# Shaping a minibinder against a DUF61 family protein

The target is a DUF61 family protein from Holophagaceae: MESHKRPPVGPEEAFGRAFILPAKRARFIQFLANPRRRQEVLDRLGHGLPVIPELAREVPGPQDFPLELEKLLRGLGAGDGCHVIAYCLKADGKALPLREALNLVCMSEHGAILCCVPGRLAYYKPESPAPGILLELRPVT

The starting minibinder has 79 residues: MSRWERALEALKGMVEAGADELVVFRQAKRVLFTAMRTGSARQKRRAFERGMEVLDAMRDAELRDTGREMFTTLYRAYQ

Backbone model:
């Protein structure tokens, strides 16, 4: 309601604030937002992501097919669209239909992040053979 | 021989050896993704056509159908 309210946080900043370790968070967000530095984050995406371990759980790699992953994500509240962060894909930095994004992410060999619900639900696919990682802000019990 | 061509030869060997279809599927993904990153337009098309051919030969309908959608989505994304 206030006229000086800040613009909504973008999906990449929301992801970094929710899931990246506090010590690494500012750099992650700043580099992704800077076109000259974004590639440095993307180059390392497949090798690991410094996430808050309490918010992460493994999804087995051999069973990470788009259909199975879509069912999982929709069951956790994912809608019809999502935001993609990915090495070497034109979809990087764009919003896509969930199924299309999953088709691309499941093909990735260099790492990708799918932001399904900003700041609340995401999927991280590292370089094979490491398992995919589901990132979920602690559910209300 | 290029990285994607070496991956393609490995795929051919797996198919000829009658490897498990999930193993074949994973190698086909690697062939296609490598070609999309590093290949010429002709190489990308060749990798896509070969990948689709391998998928079409699969007996597991879920792998075949899912794979065709995934491979098509990726191929379009690099066009």

The target's site combines helical residues, including Asn103, Leu104 and Met107, with loops carrying Asp64 and Phe65, Cys88 to Lys90, and Ser108 to His110. The binder faces it with its second and fourth helices. All structures and binding effects here are computed by a model, not measured.

## 1. Positions 25 and 78

Do arginine in place of Phe25 and phenylalanine in place of Tyr78 improve complementarity with the target? No, predicted binding worsens greatly. In the parent sequence, Phe25 rests against target Phe65, and Tyr78 hydrogen-bonds to the backbone of target Cys88. The mutant cannot be placed reliably, so contacts cannot tell us which substitution is responsible.

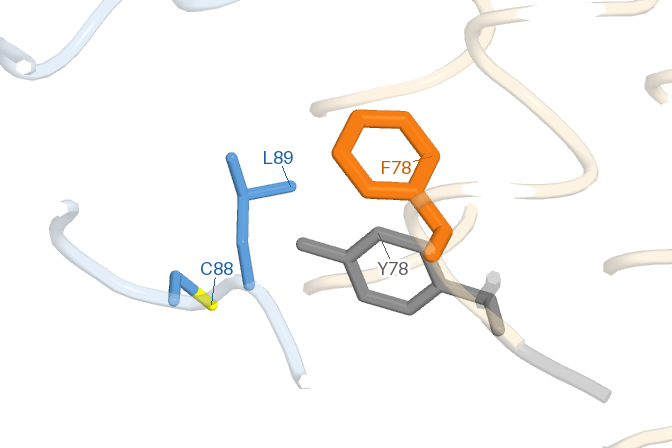
Phenylalanine (orange) in place of Tyr78 (gray), overlaid on the parent's pose, with target Cys88 and Leu89 in blue. These views use one predicted model apiece and draw its polar contacts as dashes; the text follows the consensus of the predictions, so the two can differ.

## 2. Position 71

Does glutamate in place of Phe71 strengthen or weaken the complex? It sharply weakens the modelled complex. Phe71, in the fourth helix, lies against target Met107, whereas the mutant has no dependable binding geometry. A charge is probably unwelcome beside that nonpolar side chain.

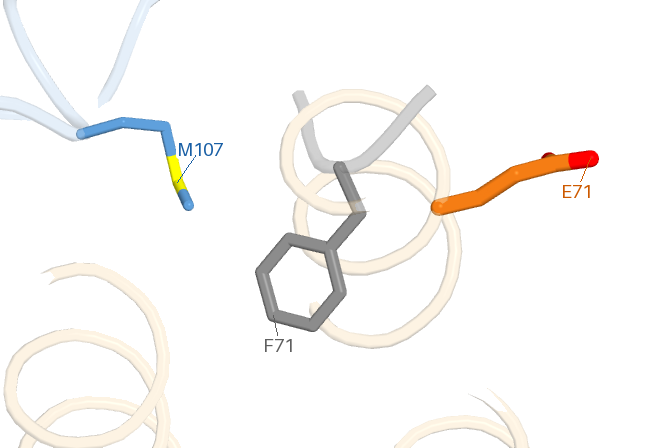
Glutamate in place of Phe71, overlaid on the parent's pose beside target Met107.

## 3. Positions 25 and 78

Do tyrosine in place of Phe25 and methionine in place of Tyr78 reduce the binder's hold? Yes, the predicted hold is reduced. Position 25 trades packing against target Phe65 for a hydrogen bond to the target's Asp64 backbone. Met78 loses the bond to target Cys88 and only grazes that loop. Either change could be the costly one.

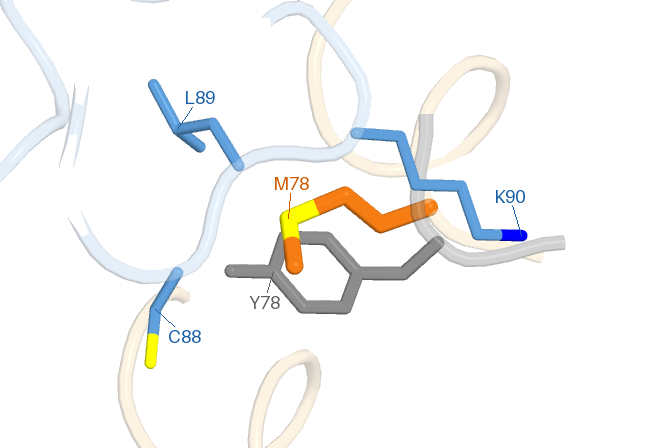
Methionine in place of Tyr78, with target Cys88, Leu89 and Lys90.

## 4. Positions 22 and 70

Do isoleucine in place of Leu22 and valine in place of Met70 improve the fit? No, computed binding is far worse. Position 22 still meets target Phe65. Met70, however, spans the target's Pro66, Asn103, Cys106 and Met107, while the shorter valine reaches only Asn103. That lost reach is the likelier cause, though it is not tested alone.

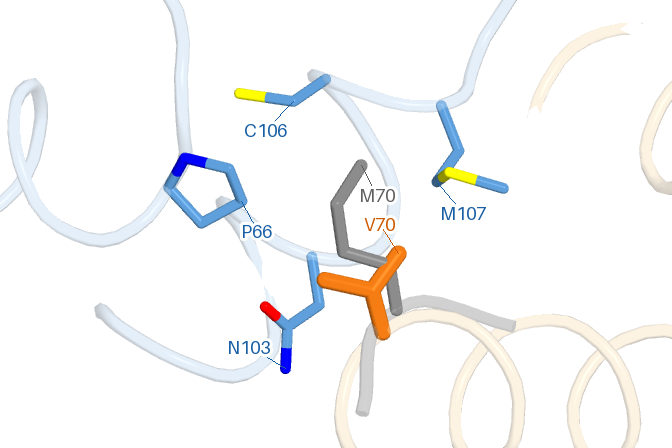
Valine in place of Met70, with target Pro66, Asn103, Cys106 and Met107.

## 5. Positions 59 and 79

Do glutamate in place of Arg59 and asparagine in place of Gln79 strengthen or weaken the complex? They do neither: predicted binding is about the same, and the parent sequence stays. Both are loop positions. Position 59 has no lasting target contact either way, and position 79 gives up only a glancing touch on target Lys90.

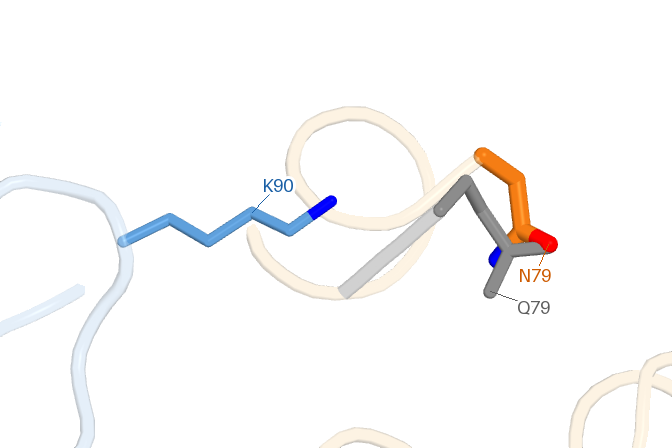
Asparagine in place of Gln79, with target Lys90.

## 6. Position 10

Does valine in place of Ala10 loosen the binder's hold? No, the predicted hold becomes firmer, and this mutant becomes the parent sequence. Neither side chain at this first-helix position steadily touches the target, although the binder's Arg26 now leans on target Asp64. Valine may adjust how the helices sit together, but no direct contact explains the gain.

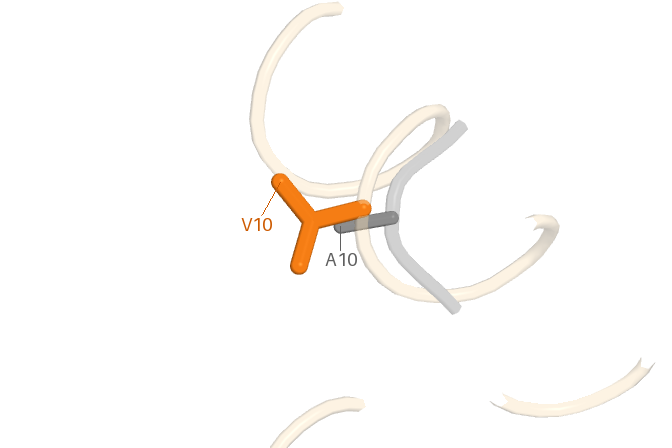
Valine in place of Ala10, with no target residue near enough to show.

## 7. Positions 51 and 74

Do alanine in place of Gly51 and phenylalanine in place of Leu74 improve complementarity? No, modelled binding worsens. Position 51, in the third helix, stays out of the interface. Phe74 keeps leucine's contacts with target Leu104 and Met107 and adds Leu89, but the binder's Thr73 loses its hydrogen bond to target Asn103. The larger ring may be nudging its neighbour out of position.

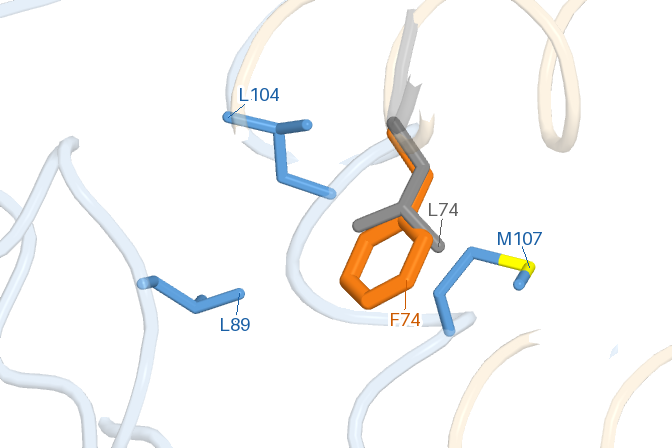
Phenylalanine in place of Leu74, with target Leu89, Leu104 and Met107.

## 8. Positions 33 and 74

Do glutamine in place of Phe33 and tryptophan in place of Leu74 strengthen or weaken the complex? They weaken it greatly in the prediction. Phe33 covers target Ser108, Glu109 and His110; glutamine retains only Glu109 and hydrogen-bonds to the target's Met107 backbone. Trp74 adds bulk without new partners. The binder's Arg37 gains a salt bridge to target Glu109, while its Arg26 loses one to target Asp64. Both substitutions may contribute.

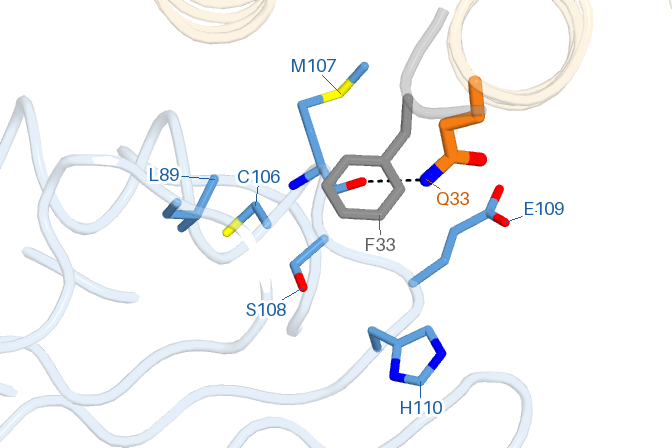
Glutamine in place of Phe33, with target Leu89 and Cys106 through His110.

## 9. Position 29

Does serine in place of Lys29 reduce the hold on the target? Yes, the computed hold drops steeply. From the second helix, Lys29 forms a salt bridge with target Asp64, hydrogen-bonds to the target's Cys106 backbone and lies along its Met107. Serine keeps only the Met107 contact, presumably being too short, and lacking the charge, to tie these regions together.

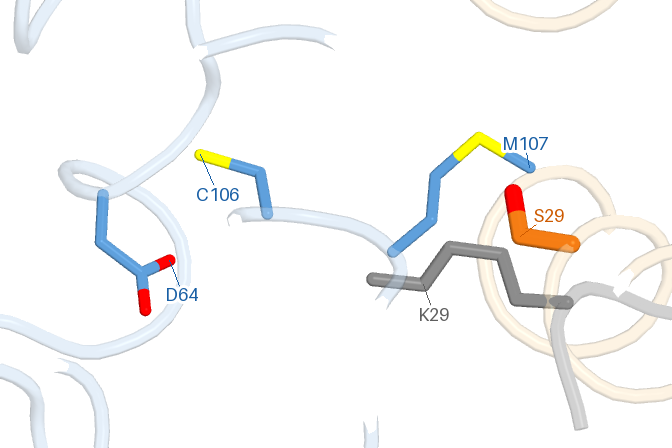
Serine in place of Lys29, with target Asp64, Cys106 and Met107.

## 10. Position 79

Does tryptophan in place of Gln79 improve the fit? No, predicted binding worsens. In the current parent sequence, the backbone of this terminal residue hydrogen-bonds to target Lys90; tryptophan makes no lasting contact. Since asparagine is tolerated in mutant 5, the trouble may be bulk that shifts the chain's end.

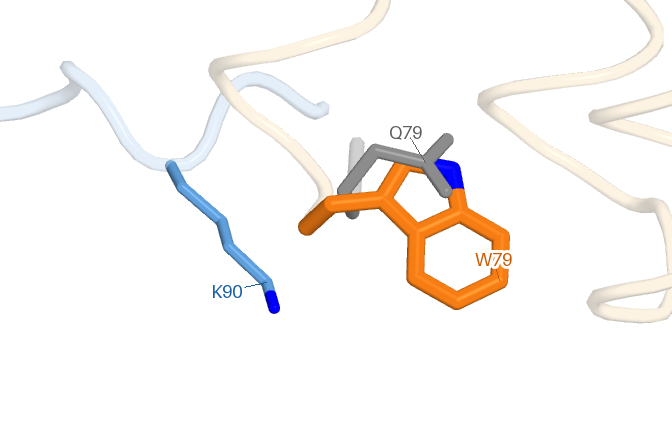
Tryptophan in place of Gln79, with target Lys90.

## 11. Position 78

Does histidine in place of Tyr78 strengthen or weaken the complex? It does neither appreciably in the model, so tyrosine stays. Histidine loses the hydrogen bond to target Cys88, but keeps contact with target Leu89 and adds Lys90. That bond seems dispensable when a polar ring still nestles against the loop.

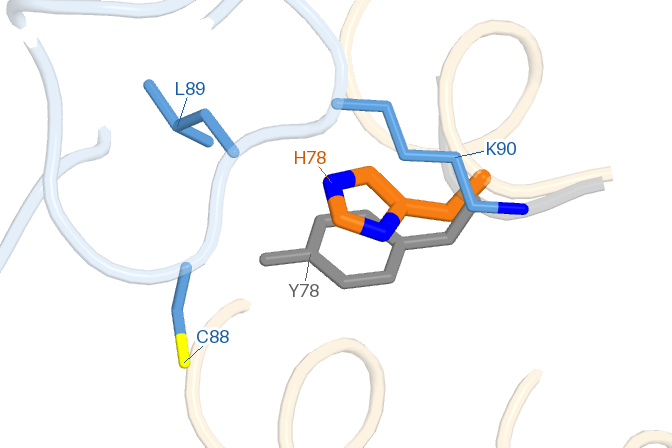
Histidine in place of Tyr78, with target Cys88, Leu89 and Lys90.

## 12. Positions 33 and 77

Do leucine in place of Phe33 and glycine in place of Ala77 loosen the hold? Yes, the predicted hold is much reduced. The mutant has no trustworthy placement, so we can only infer why. Leucine removes the ring covering target Ser108 to His110, and glycine may destabilize the helix where Ala77 brushes target Lys90 and Leu104.

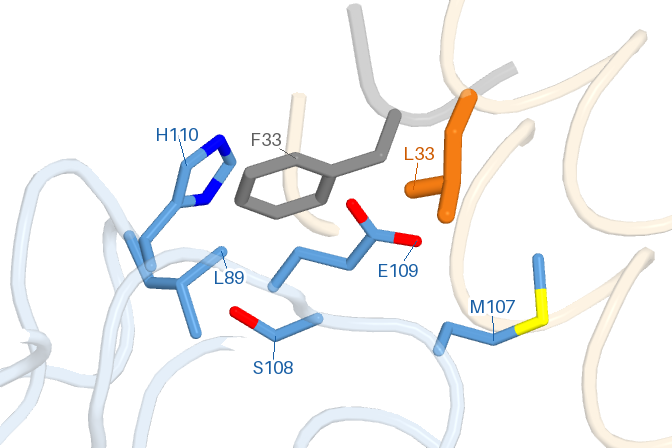
Leucine in place of Phe33, with target Leu89 and Met107 through His110.

## 13. Positions 34 and 71

Do serine in place of Thr34 and isoleucine in place of Phe71 improve complementarity? Yes, predicted binding improves, and both enter the parent sequence. Position 34 has no steady target contact, while Ile71 still meets target Met107, suggesting that a nonpolar side chain suffices without a ring. Elsewhere, the binder's Phe33 shifts from target Glu109 to Leu89, and its Thr66 and Thr73 gain target Pro66 and Glu100, respectively. Neither substitution can take sole credit.

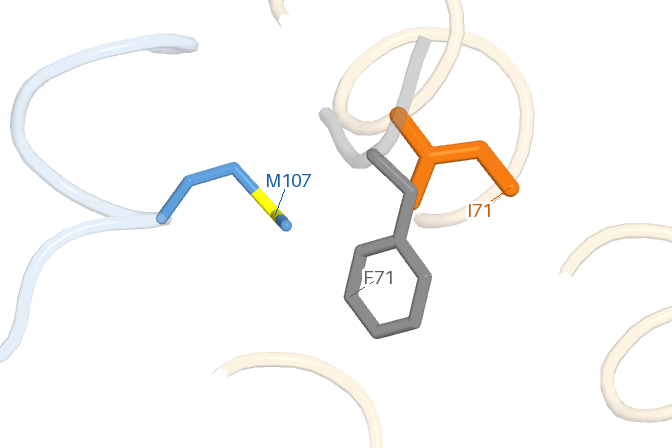
Isoleucine in place of Phe71, with target Met107.

## 14. Position 33

Does tyrosine in place of Phe33 strengthen or weaken the complex? It weakens the modelled complex. Tyrosine adds hydrogen bonds to target Ser108 and His110 but leaves target Leu89, and the binder's Arg37 leaves target Cys88. The new bonds may not repay the lost packing and the cost of taking a hydroxyl out of water.

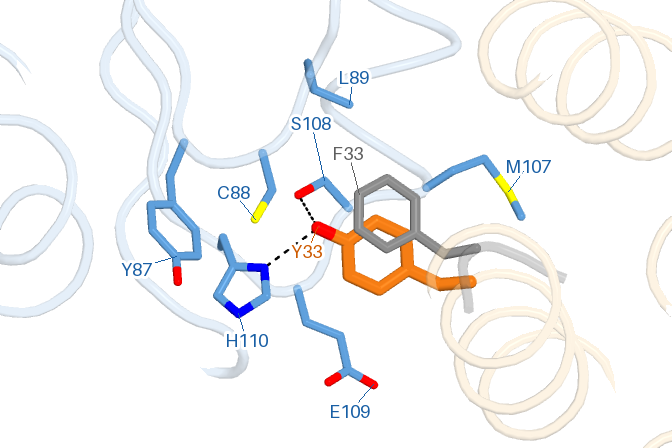
Tyrosine in place of Phe33, with target Tyr87 through Leu89 and Met107 through His110.

## 15. Positions 37 and 74

Do lysine in place of Arg37 and tyrosine in place of Leu74 reduce the hold? Yes, the computed hold falls sharply. Position 37 exchanges contact with target Cys88 for a hydrogen bond to target His110. Tyr74 keeps leucine's partners, but the binder's Phe33 and Ala77 lose target Leu89 and Leu104, respectively. Crowding at 74 is again plausible, though never isolated.

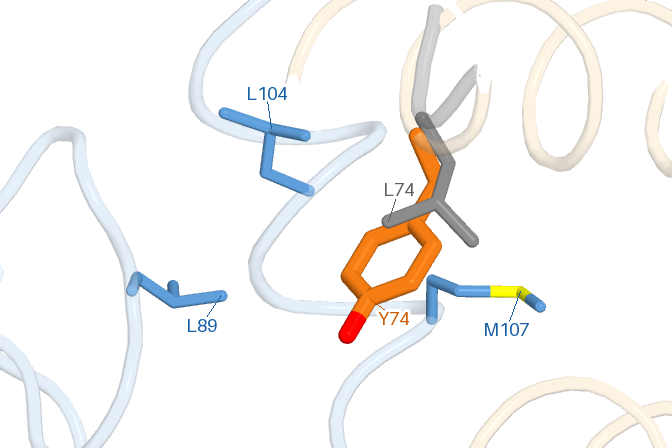
Tyrosine in place of Leu74, with target Leu89, Leu104 and Met107.

## 16. Positions 37 and 62

Do glutamine in place of Arg37 and arginine in place of Glu62 improve the fit? Yes, predicted binding improves, and both are kept. Where Arg37 simply rests against target Cys88, glutamine hydrogen-bonds to its backbone. Arg62 removes a negative charge near target Glu68 and settles against target Phe65. Either or both could supply the gain.

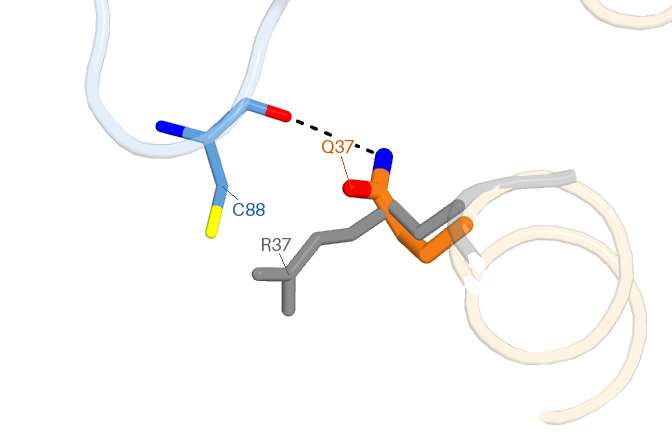
Glutamine in place of Arg37, with target Cys88.

## What the target wants from a binder

The best design is mutant 16, carrying Val10, Ser34, Gln37, Arg62 and Ile71, with a confidently modelled interface and far better predicted binding than the start: MSRWERALEVLKGMVEAGADELVVFRQAKRVLFSAMQTGSARQKRRAFERGMEVLDAMRDARLRDTGREMITTLYRAYQ

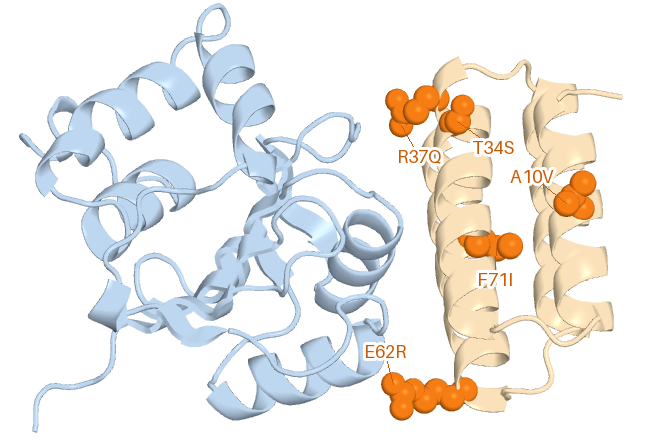
The final complex, with the target pale blue, the binder pale orange and side chains that differ from the start as orange spheres.

The predictions favor nonpolar side chains around target Met107: a long Met70, isoleucine at 71 and leucine at 74. Beside them, the binder's Glu69 and Thr73 hydrogen-bond to target Asn103, though neither is varied. On the second helix, the predictions favor Lys29 linking target Asp64 and Cys106, and Phe33 between target Leu89 and His110. A polar ring, tyrosine or histidine, suits position 78. Gln37 and Arg62 help as a pair, as do Ser34 and Ile71, while Val10 helps from outside the interface.

They disfavor glutamate at 71, serine at 29, tyrosine at 33 and tryptophan at 79. With less certainty, because the substitutions come in pairs, they also argue against replacing Phe25, shortening Met70 or putting an aromatic ring at 74.